# Fitting a minibinder to a greasy patch among arginines

Exposed hydrophobic side chains need covering, while charged ones need water or a polar partner. This site on a TfoX N-terminal domain-containing protein from Hyphomicrobiales poses both problems, with an aromatic patch flanked by arginines. All structures and binding effects here come from computation, with nothing measured.

Target sequence: MDAEGIRELFADILPVRVRRLFGGLGVYDGEMIFALVFKGDIYLKTSPATLEHFVAAGCRPFTYEARSRERALGYWSLPDAALDDTDTLRIWTNLAREAARQKASRLKPRGSRLRPPLP

The starting binder, 69 residues with three helices: QSREERAQKAMFDAFDDFVEYLEKNGYTPRTFREAQRRFYRDMRRKERKYGFNVEDYDFEEFFRDEFLR

Computed backbone of the complex, before any changes:
Amino acid sequence: MDAEGIRELFADILPVRVRRLFGGLGVYDGEMIFALVFKGDIYLKTSPATLEHFVAAGCRPFTYEARSRERALGYWSLPDAALDDTDTLRIWTNLAREAARQKASRLKPRGSRLRPPLP
Amino acid sequence: QSREERAQKAMFDAFDDFVEYLEKNGYTPRTFREAQRRFYRDMRRKERKYGFNVEDYDFEEFFRDEFLR
């Protein structure tokens, strides 16, 4: 799915911004990324508070290979049912936007404005 | 493996080095700036080999949202 297809998919939920990343797409709510698109599959941002919903639905994590290692970015696949049902898509999109708004709950030492990506 | 898949892997290799630098050196504004500098240097070195232009991608916006928010 290309950038125009992504904008059309989300049109009834929010006006998304779409940008190129790593040979795929990043999908933004304003300046806040909430989804990735790779090889036509959509992956939604997760947090510790939202992850159980993705696991329960049988979603799969986005992973990439680097230096012969498999790594994760804390994004999980959009359920296929959401592609055919705007109400379902809205539910999952709002979970991703909530995850994107959430900060790590743990206090950090000096200079802690930076955060690693979620697992 | 397609040319596009090889380019994507090369970009993720550079990103993984960026993350490892931060994990090893701490997450501060100074180390973030150095990690970004290293990332872009690596990406520019890869442009010719893998057939991409680093300026076609919005890595800065992604890094700010993922690591500064």

Each mutant is built on and compared with the reference, the best design so far, and only improvements carry forward. Mutated residues always belong to the binder, and their contact partners to the target.

## E20D+R64E

E20 forms a salt bridge with target R69, while R64 has no steady partner. Would E20D+R64E strengthen the grip?

No, the predicted grip weakens. D20 keeps the bridge and E64 stays unengaged, so the contacts leave this unexplained.

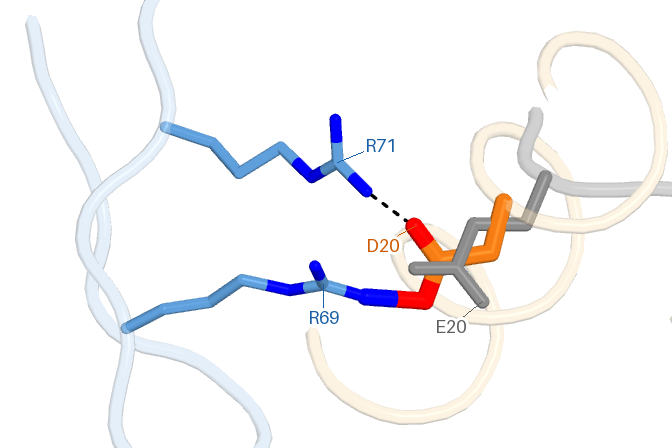
E20D, with the old side chain gray, the new one orange, and target R69 and R71 blue. Dashes in these pictures mark polar contacts in a single prediction; the text follows the consensus of the predictions, so the two can differ.

## D16G+E20D

In helix 1, D16 touches target A66 and pairs with R69 and R71, sharing R69 with binder E20. What does D16G+E20D do to binding?

Predicted binding increases, making this the reference. The G16 backbone hydrogen-bonds to target R71, which D20 now bridges. Removing a side chain may let that arginine settle against the helix.

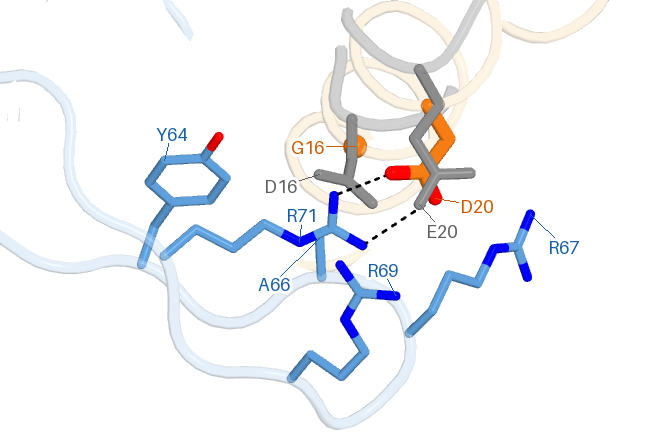
D16G+E20D beside target A66, R69 and R71.

## Y27K+E61L

Loop residue Y27 lies against target L114, R115 and P116, while E61 in helix 3 bridges R17 and touches Y28. Does Y27K+E61L bind more tightly?

No, modelled binding is weaker. K27 makes no lasting contact, and L61 meets target Y28 and I33, probably too little to replace the ring packing and salt bridge.

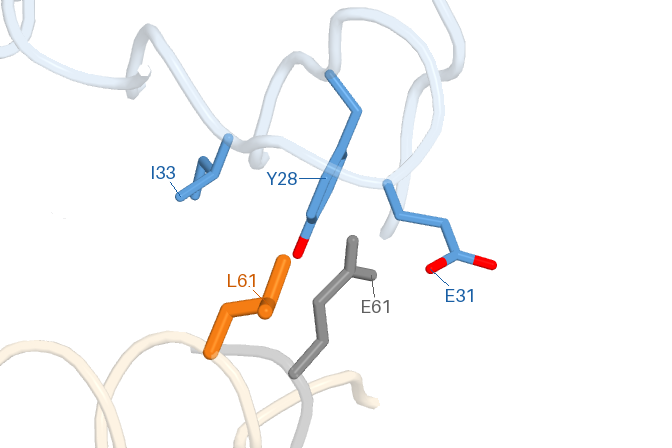
E61L near target Y28, E31 and I33.

## F67V+R69H

Near the binder's end, F67 touches target P117 and shares a backbone hydrogen bond with R115. Binder R69 grazes the target helix around A104. How would the affinity of F67V+R69H compare?

Predicted affinity is far lower. V67 only brushes target R115, H69 disengages, and binder D58 loses its bridge to R19. The damage may therefore extend beyond the tail.

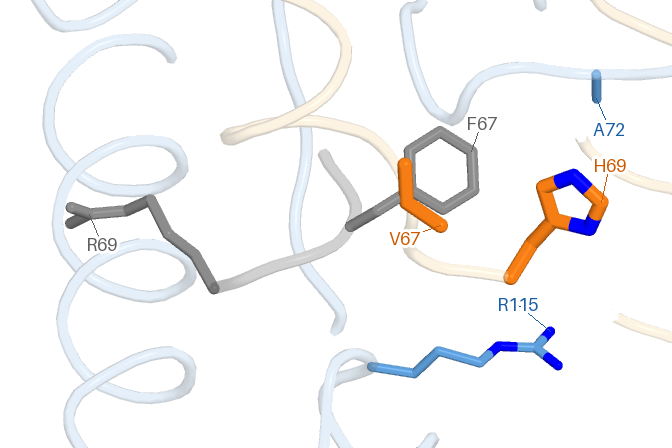
F67V+R69H with target A72 and R115.

## D13I+F32Y+E61G+R69N

D13 hydrogen-bonds to target R67's backbone, F32 touches L114, E61 bridges R17, and binder R69 makes glancing contacts. Would these mutations tighten the hold?

No, the computed hold loosens. Y32 and N69 behave much as before, but I13 loses the hydrogen bond and G61 the bridge, both plausible costs.

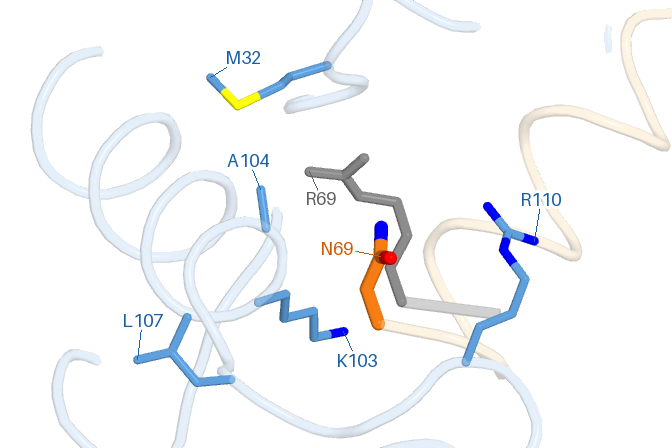
Binder R69N near target K103, A104 and L107.

## F15L+F32N+K46R+F62H

Binder F15 and F62 cover the patch around target F22, F32 meets L114, and K46 sits near the like-charged R67. What happens when all four change?

Predicted binding drops sharply, and the binder shifts. L15 and R46 keep their neighbours, but N32 releases target L114 and H62 loses I33. Polar replacements probably suit these greasy partners poorly.

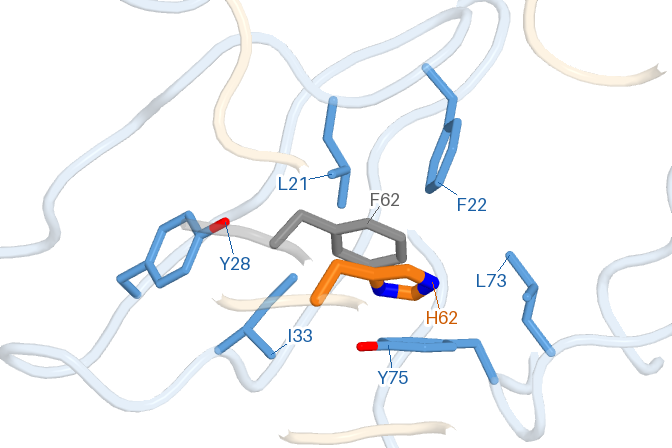
Binder F62H among target L21, F22 and I33.

## K9H+F12K+Y27V+F67D

K9 skims target E65, F12 nestles among F22, F38 and Y64, and binder Y27 and F67 hold the target's C-terminal loop. Is this mutant a tighter binder?

No, it is predicted to be far weaker and docks differently. K12 leaves target F22 and Y64, D67 pairs with R17, and H9 and V27 touch little. Losing three aromatic rings likely undermines the original placement.

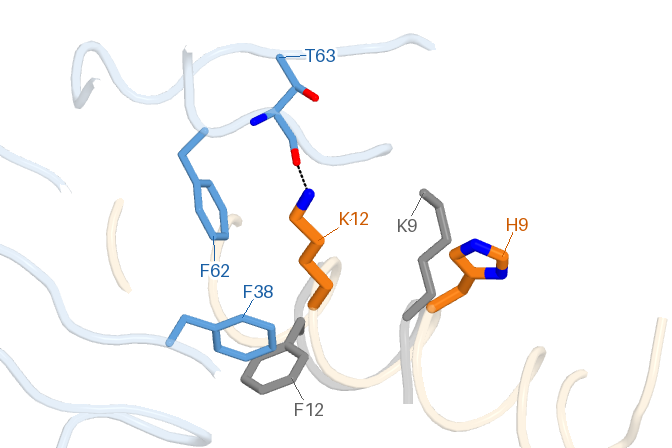
F12K+K9H with target F38, F62 and T63.

## G16D+L22S

G16 bonds to target R71 through its backbone, and L22 lightly touches L114. Where would G16D+L22S leave affinity?

Far below the reference, by prediction. D16 bridges target R71 again, but S22 disengages and binder Y27 loses the C-terminal loop. Leucine may help position Y27, though its effect is not isolated.

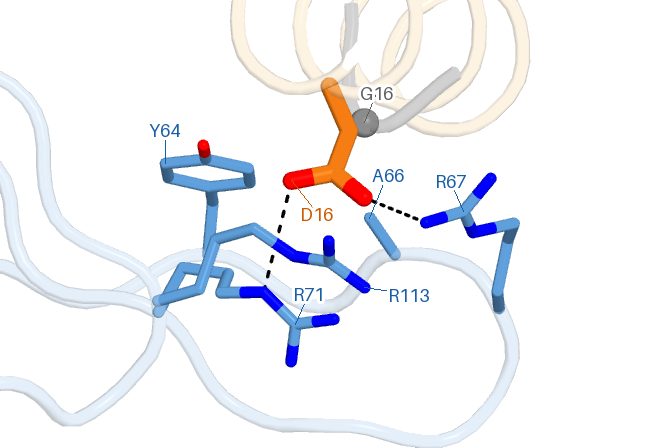
G16D beside target A66, R67 and R71.

## F32I+E61D+F62V+D65W

F32 touches target L114. In helix 3, E61 bridges target R17, F62 covers L21, F22 and I33, and D65 engages I33 and K45. Would replacing them strengthen binding?

No, modelled binding weakens greatly as the binder shifts. W65 spreads over the hydrophobic patch, V62 retains only target F22, D61 switches to R19, and I32 lets go. The redistributed bulk may unseat helix 3.

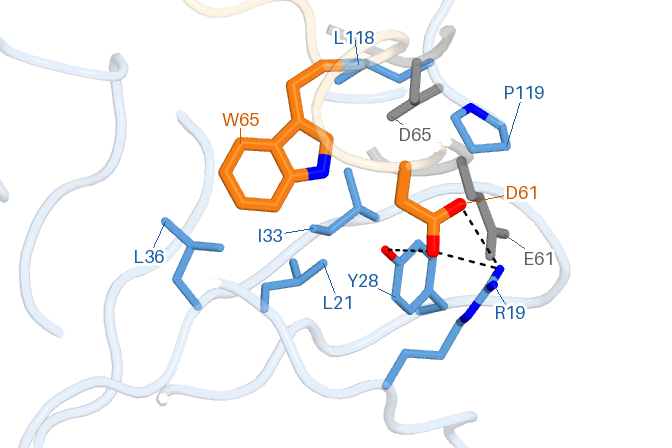
D65W+E61D near target R19, Y28 and I33.

## Q8S+G16Y+T28I+L68W

Q8 hydrogen-bonds to target F22's backbone and G16 to R71, while L68 and, faintly, T28 touch L114. How does binding respond to this set?

Computed binding decreases. Y16 packs against target A66, R67 and R71, but S8, I28 and W68 make little contact. Binder D20 also loses its R71 bridge, perhaps crowded out by tyrosine.

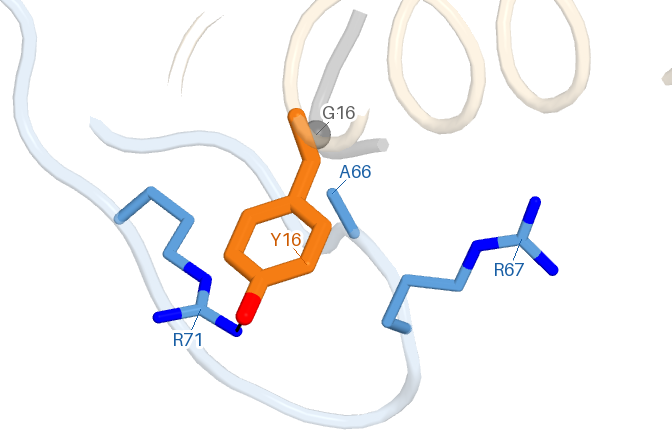
G16Y with target A66, R67 and R71.

## F15M+D17R+E61M+L68W

F15 contacts target F22, Y64 and L73, D17 bridges R67, E61 bridges R17, and L68 meets L114. Does this mutant hold more tightly?

No, its predicted hold is much weaker. M15 keeps its partners, M61 touches target E31, and W68 makes only slight contact. Losing both bridges while placing R17 of the binder beside target R67 probably hurts.

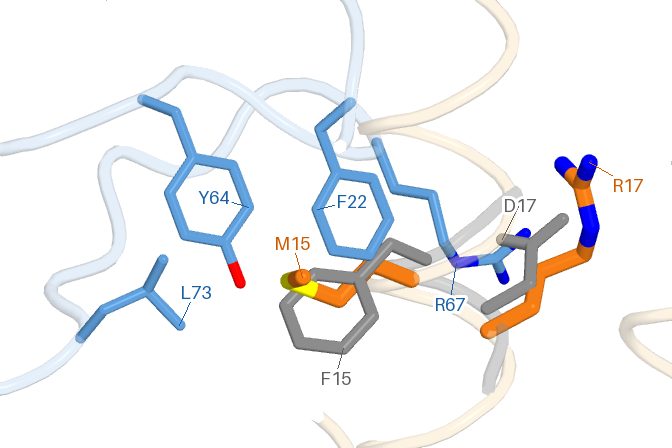
F15M+D17R with target F22, Y64, R67 and L73.

## E55D+D58S+D65Q+R69N

E55 has no steady partner, D58 bridges target R19 and pairs backbones with R20, D65 engages I33 and K45, and binder R69 skims the surface. How would this mutant's affinity compare?

Predicted affinity is higher, and it becomes the reference. S58 adds a hydrogen bond to target R20's backbone, and Q65 bonds to E31's. These may outweigh the lost salt bridges, though no single mutation can take credit.

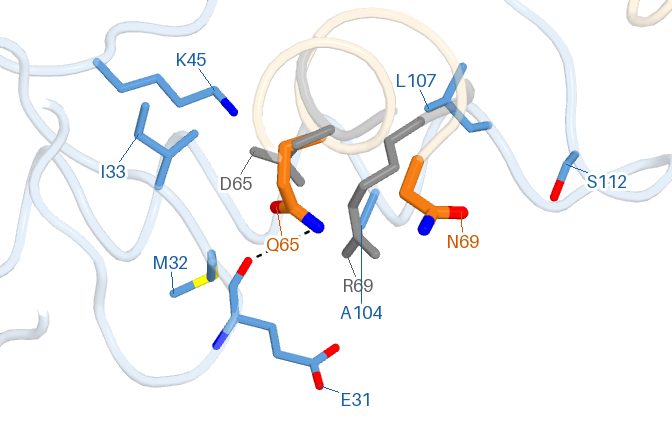
D65Q+R69N near target E31, I33, K45 and A104.

## D13E+G16Y+L68S+N69Q

D13 bonds to target R67 and G16 to R71, while L68 rests on L114 and N69 brushes L107. Would this combination improve the grip?

No, the modelled grip weakens. E13 bridges target R67, and Y16 and Q69 add packing, but S68 largely withdraws. Binder D20 loses its bridges, again suggesting interference from tyrosine.

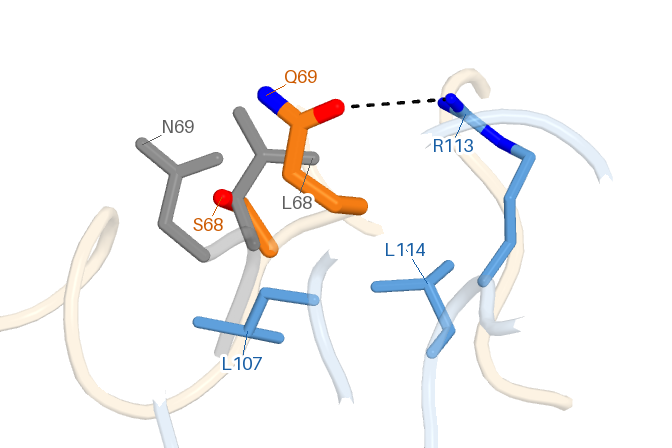
N69Q+L68S with target L107, R113 and L114.

## D17L+F59N

D17 pairs with target R67, and F59 covers L21 and F22. What follows from D17L+F59N?

Predicted binding falls. L17 touches target R67 without balancing its charge, and N59 gives up L21 while bonding to F22's backbone. Either trade could be responsible.

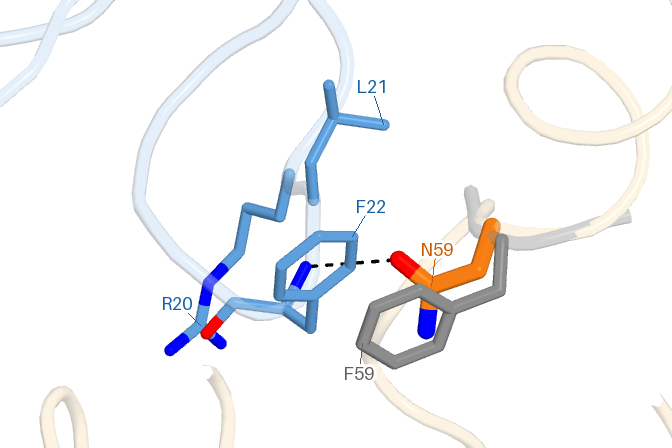
F59N beside target R20, L21 and F22.

## D20N+Y27L+F59M+E61D

D20 bridges target R69 and R71, Y27 holds the C-terminal loop, F59 covers L21 and F22, and E61 bridges R17. Does this mutant bind more tightly?

No, computed binding is far weaker. M59 keeps its partners, but N20 forfeits the bridges, L27 loses target R115 and P116, and D61 bridges R19 near the like-charged E31. These costs probably add up.

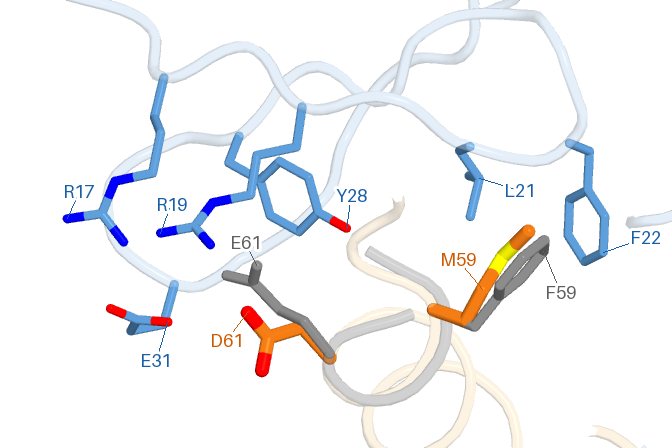
E61D+F59M among target R17, R19, F22 and E31.

## Q8S+E61K+F67H+L68I

Q8 bonds to target F22, E61 bridges R17, F67 touches P117, and L68 meets L114. What affinity would this mutant have?

Lower than the reference, in the prediction. S8 bonds to target G23, while H67 and I68 leave the loop. K61 pairs with target E31 but sits near R17 and R19, which likely repel it.

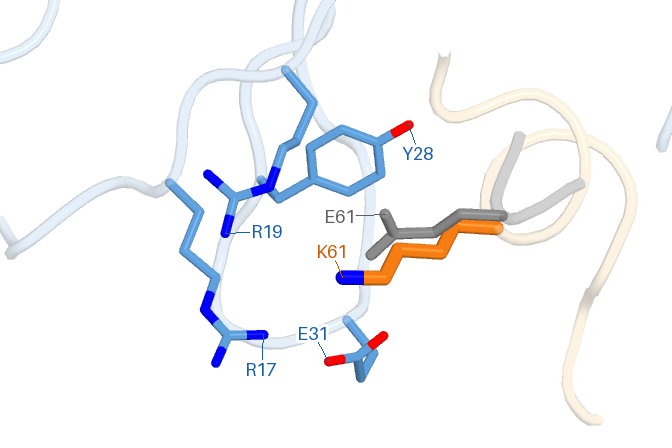
E61K with target R17, R19, Y28 and E31.

## F67L+N69H

F67 rests against target P117, and N69 grazes K103, A104 and L107. Would F67L+N69H strengthen binding?

No, predicted binding stays roughly level, and the reference stands. Neither new residue keeps a steady contact, suggesting that these tail interactions are dispensable here.

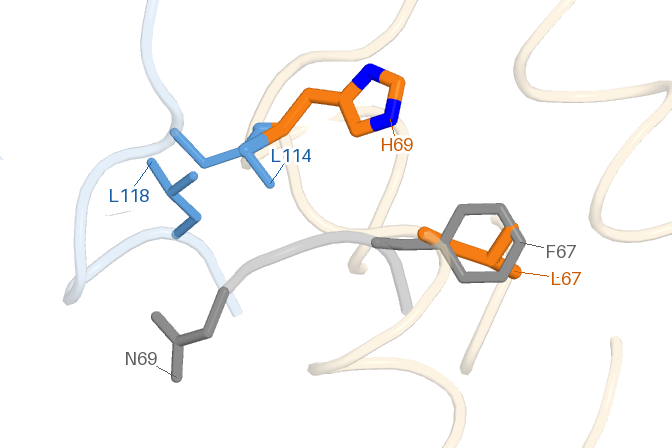
F67L+N69H with target L114 and L118.

## What this target wants

The best design carries D16G+E20D+E55D+D58S+D65Q+R69N. It is predicted to bind far better than the start, with a confidently modelled interface.

Final sequence: QSREERAQKAMFDAFGDFVDYLEKNGYTPRTFREAQRRFYRDMRRKERKYGFNVDDYSFEEFFRQEFLN

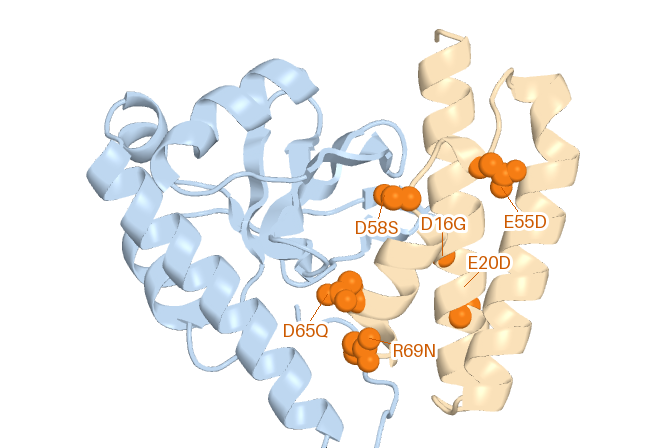
The final complex, with the target pale blue, the binder pale orange and the changed side chains as orange spheres.

The predictions favor an aromatic core, with binder F12, F15, F59 and F62 around target F22, and binder Y27, F32 and L68 holding target L114. Around it, they favor acids facing arginines: binder D17 with target R67, D20 with R69 and R71, and E61 with R17. Glycine suits binder position 16, and neutral polar side chains at 58 and 65 reach the target's backbone.

Because mutations come in groups, these preferences remain inferences. The predictions argue against polar replacements in the core, losing the ring at binder position 27, bulk at 16, and positive charge at 17 or 61.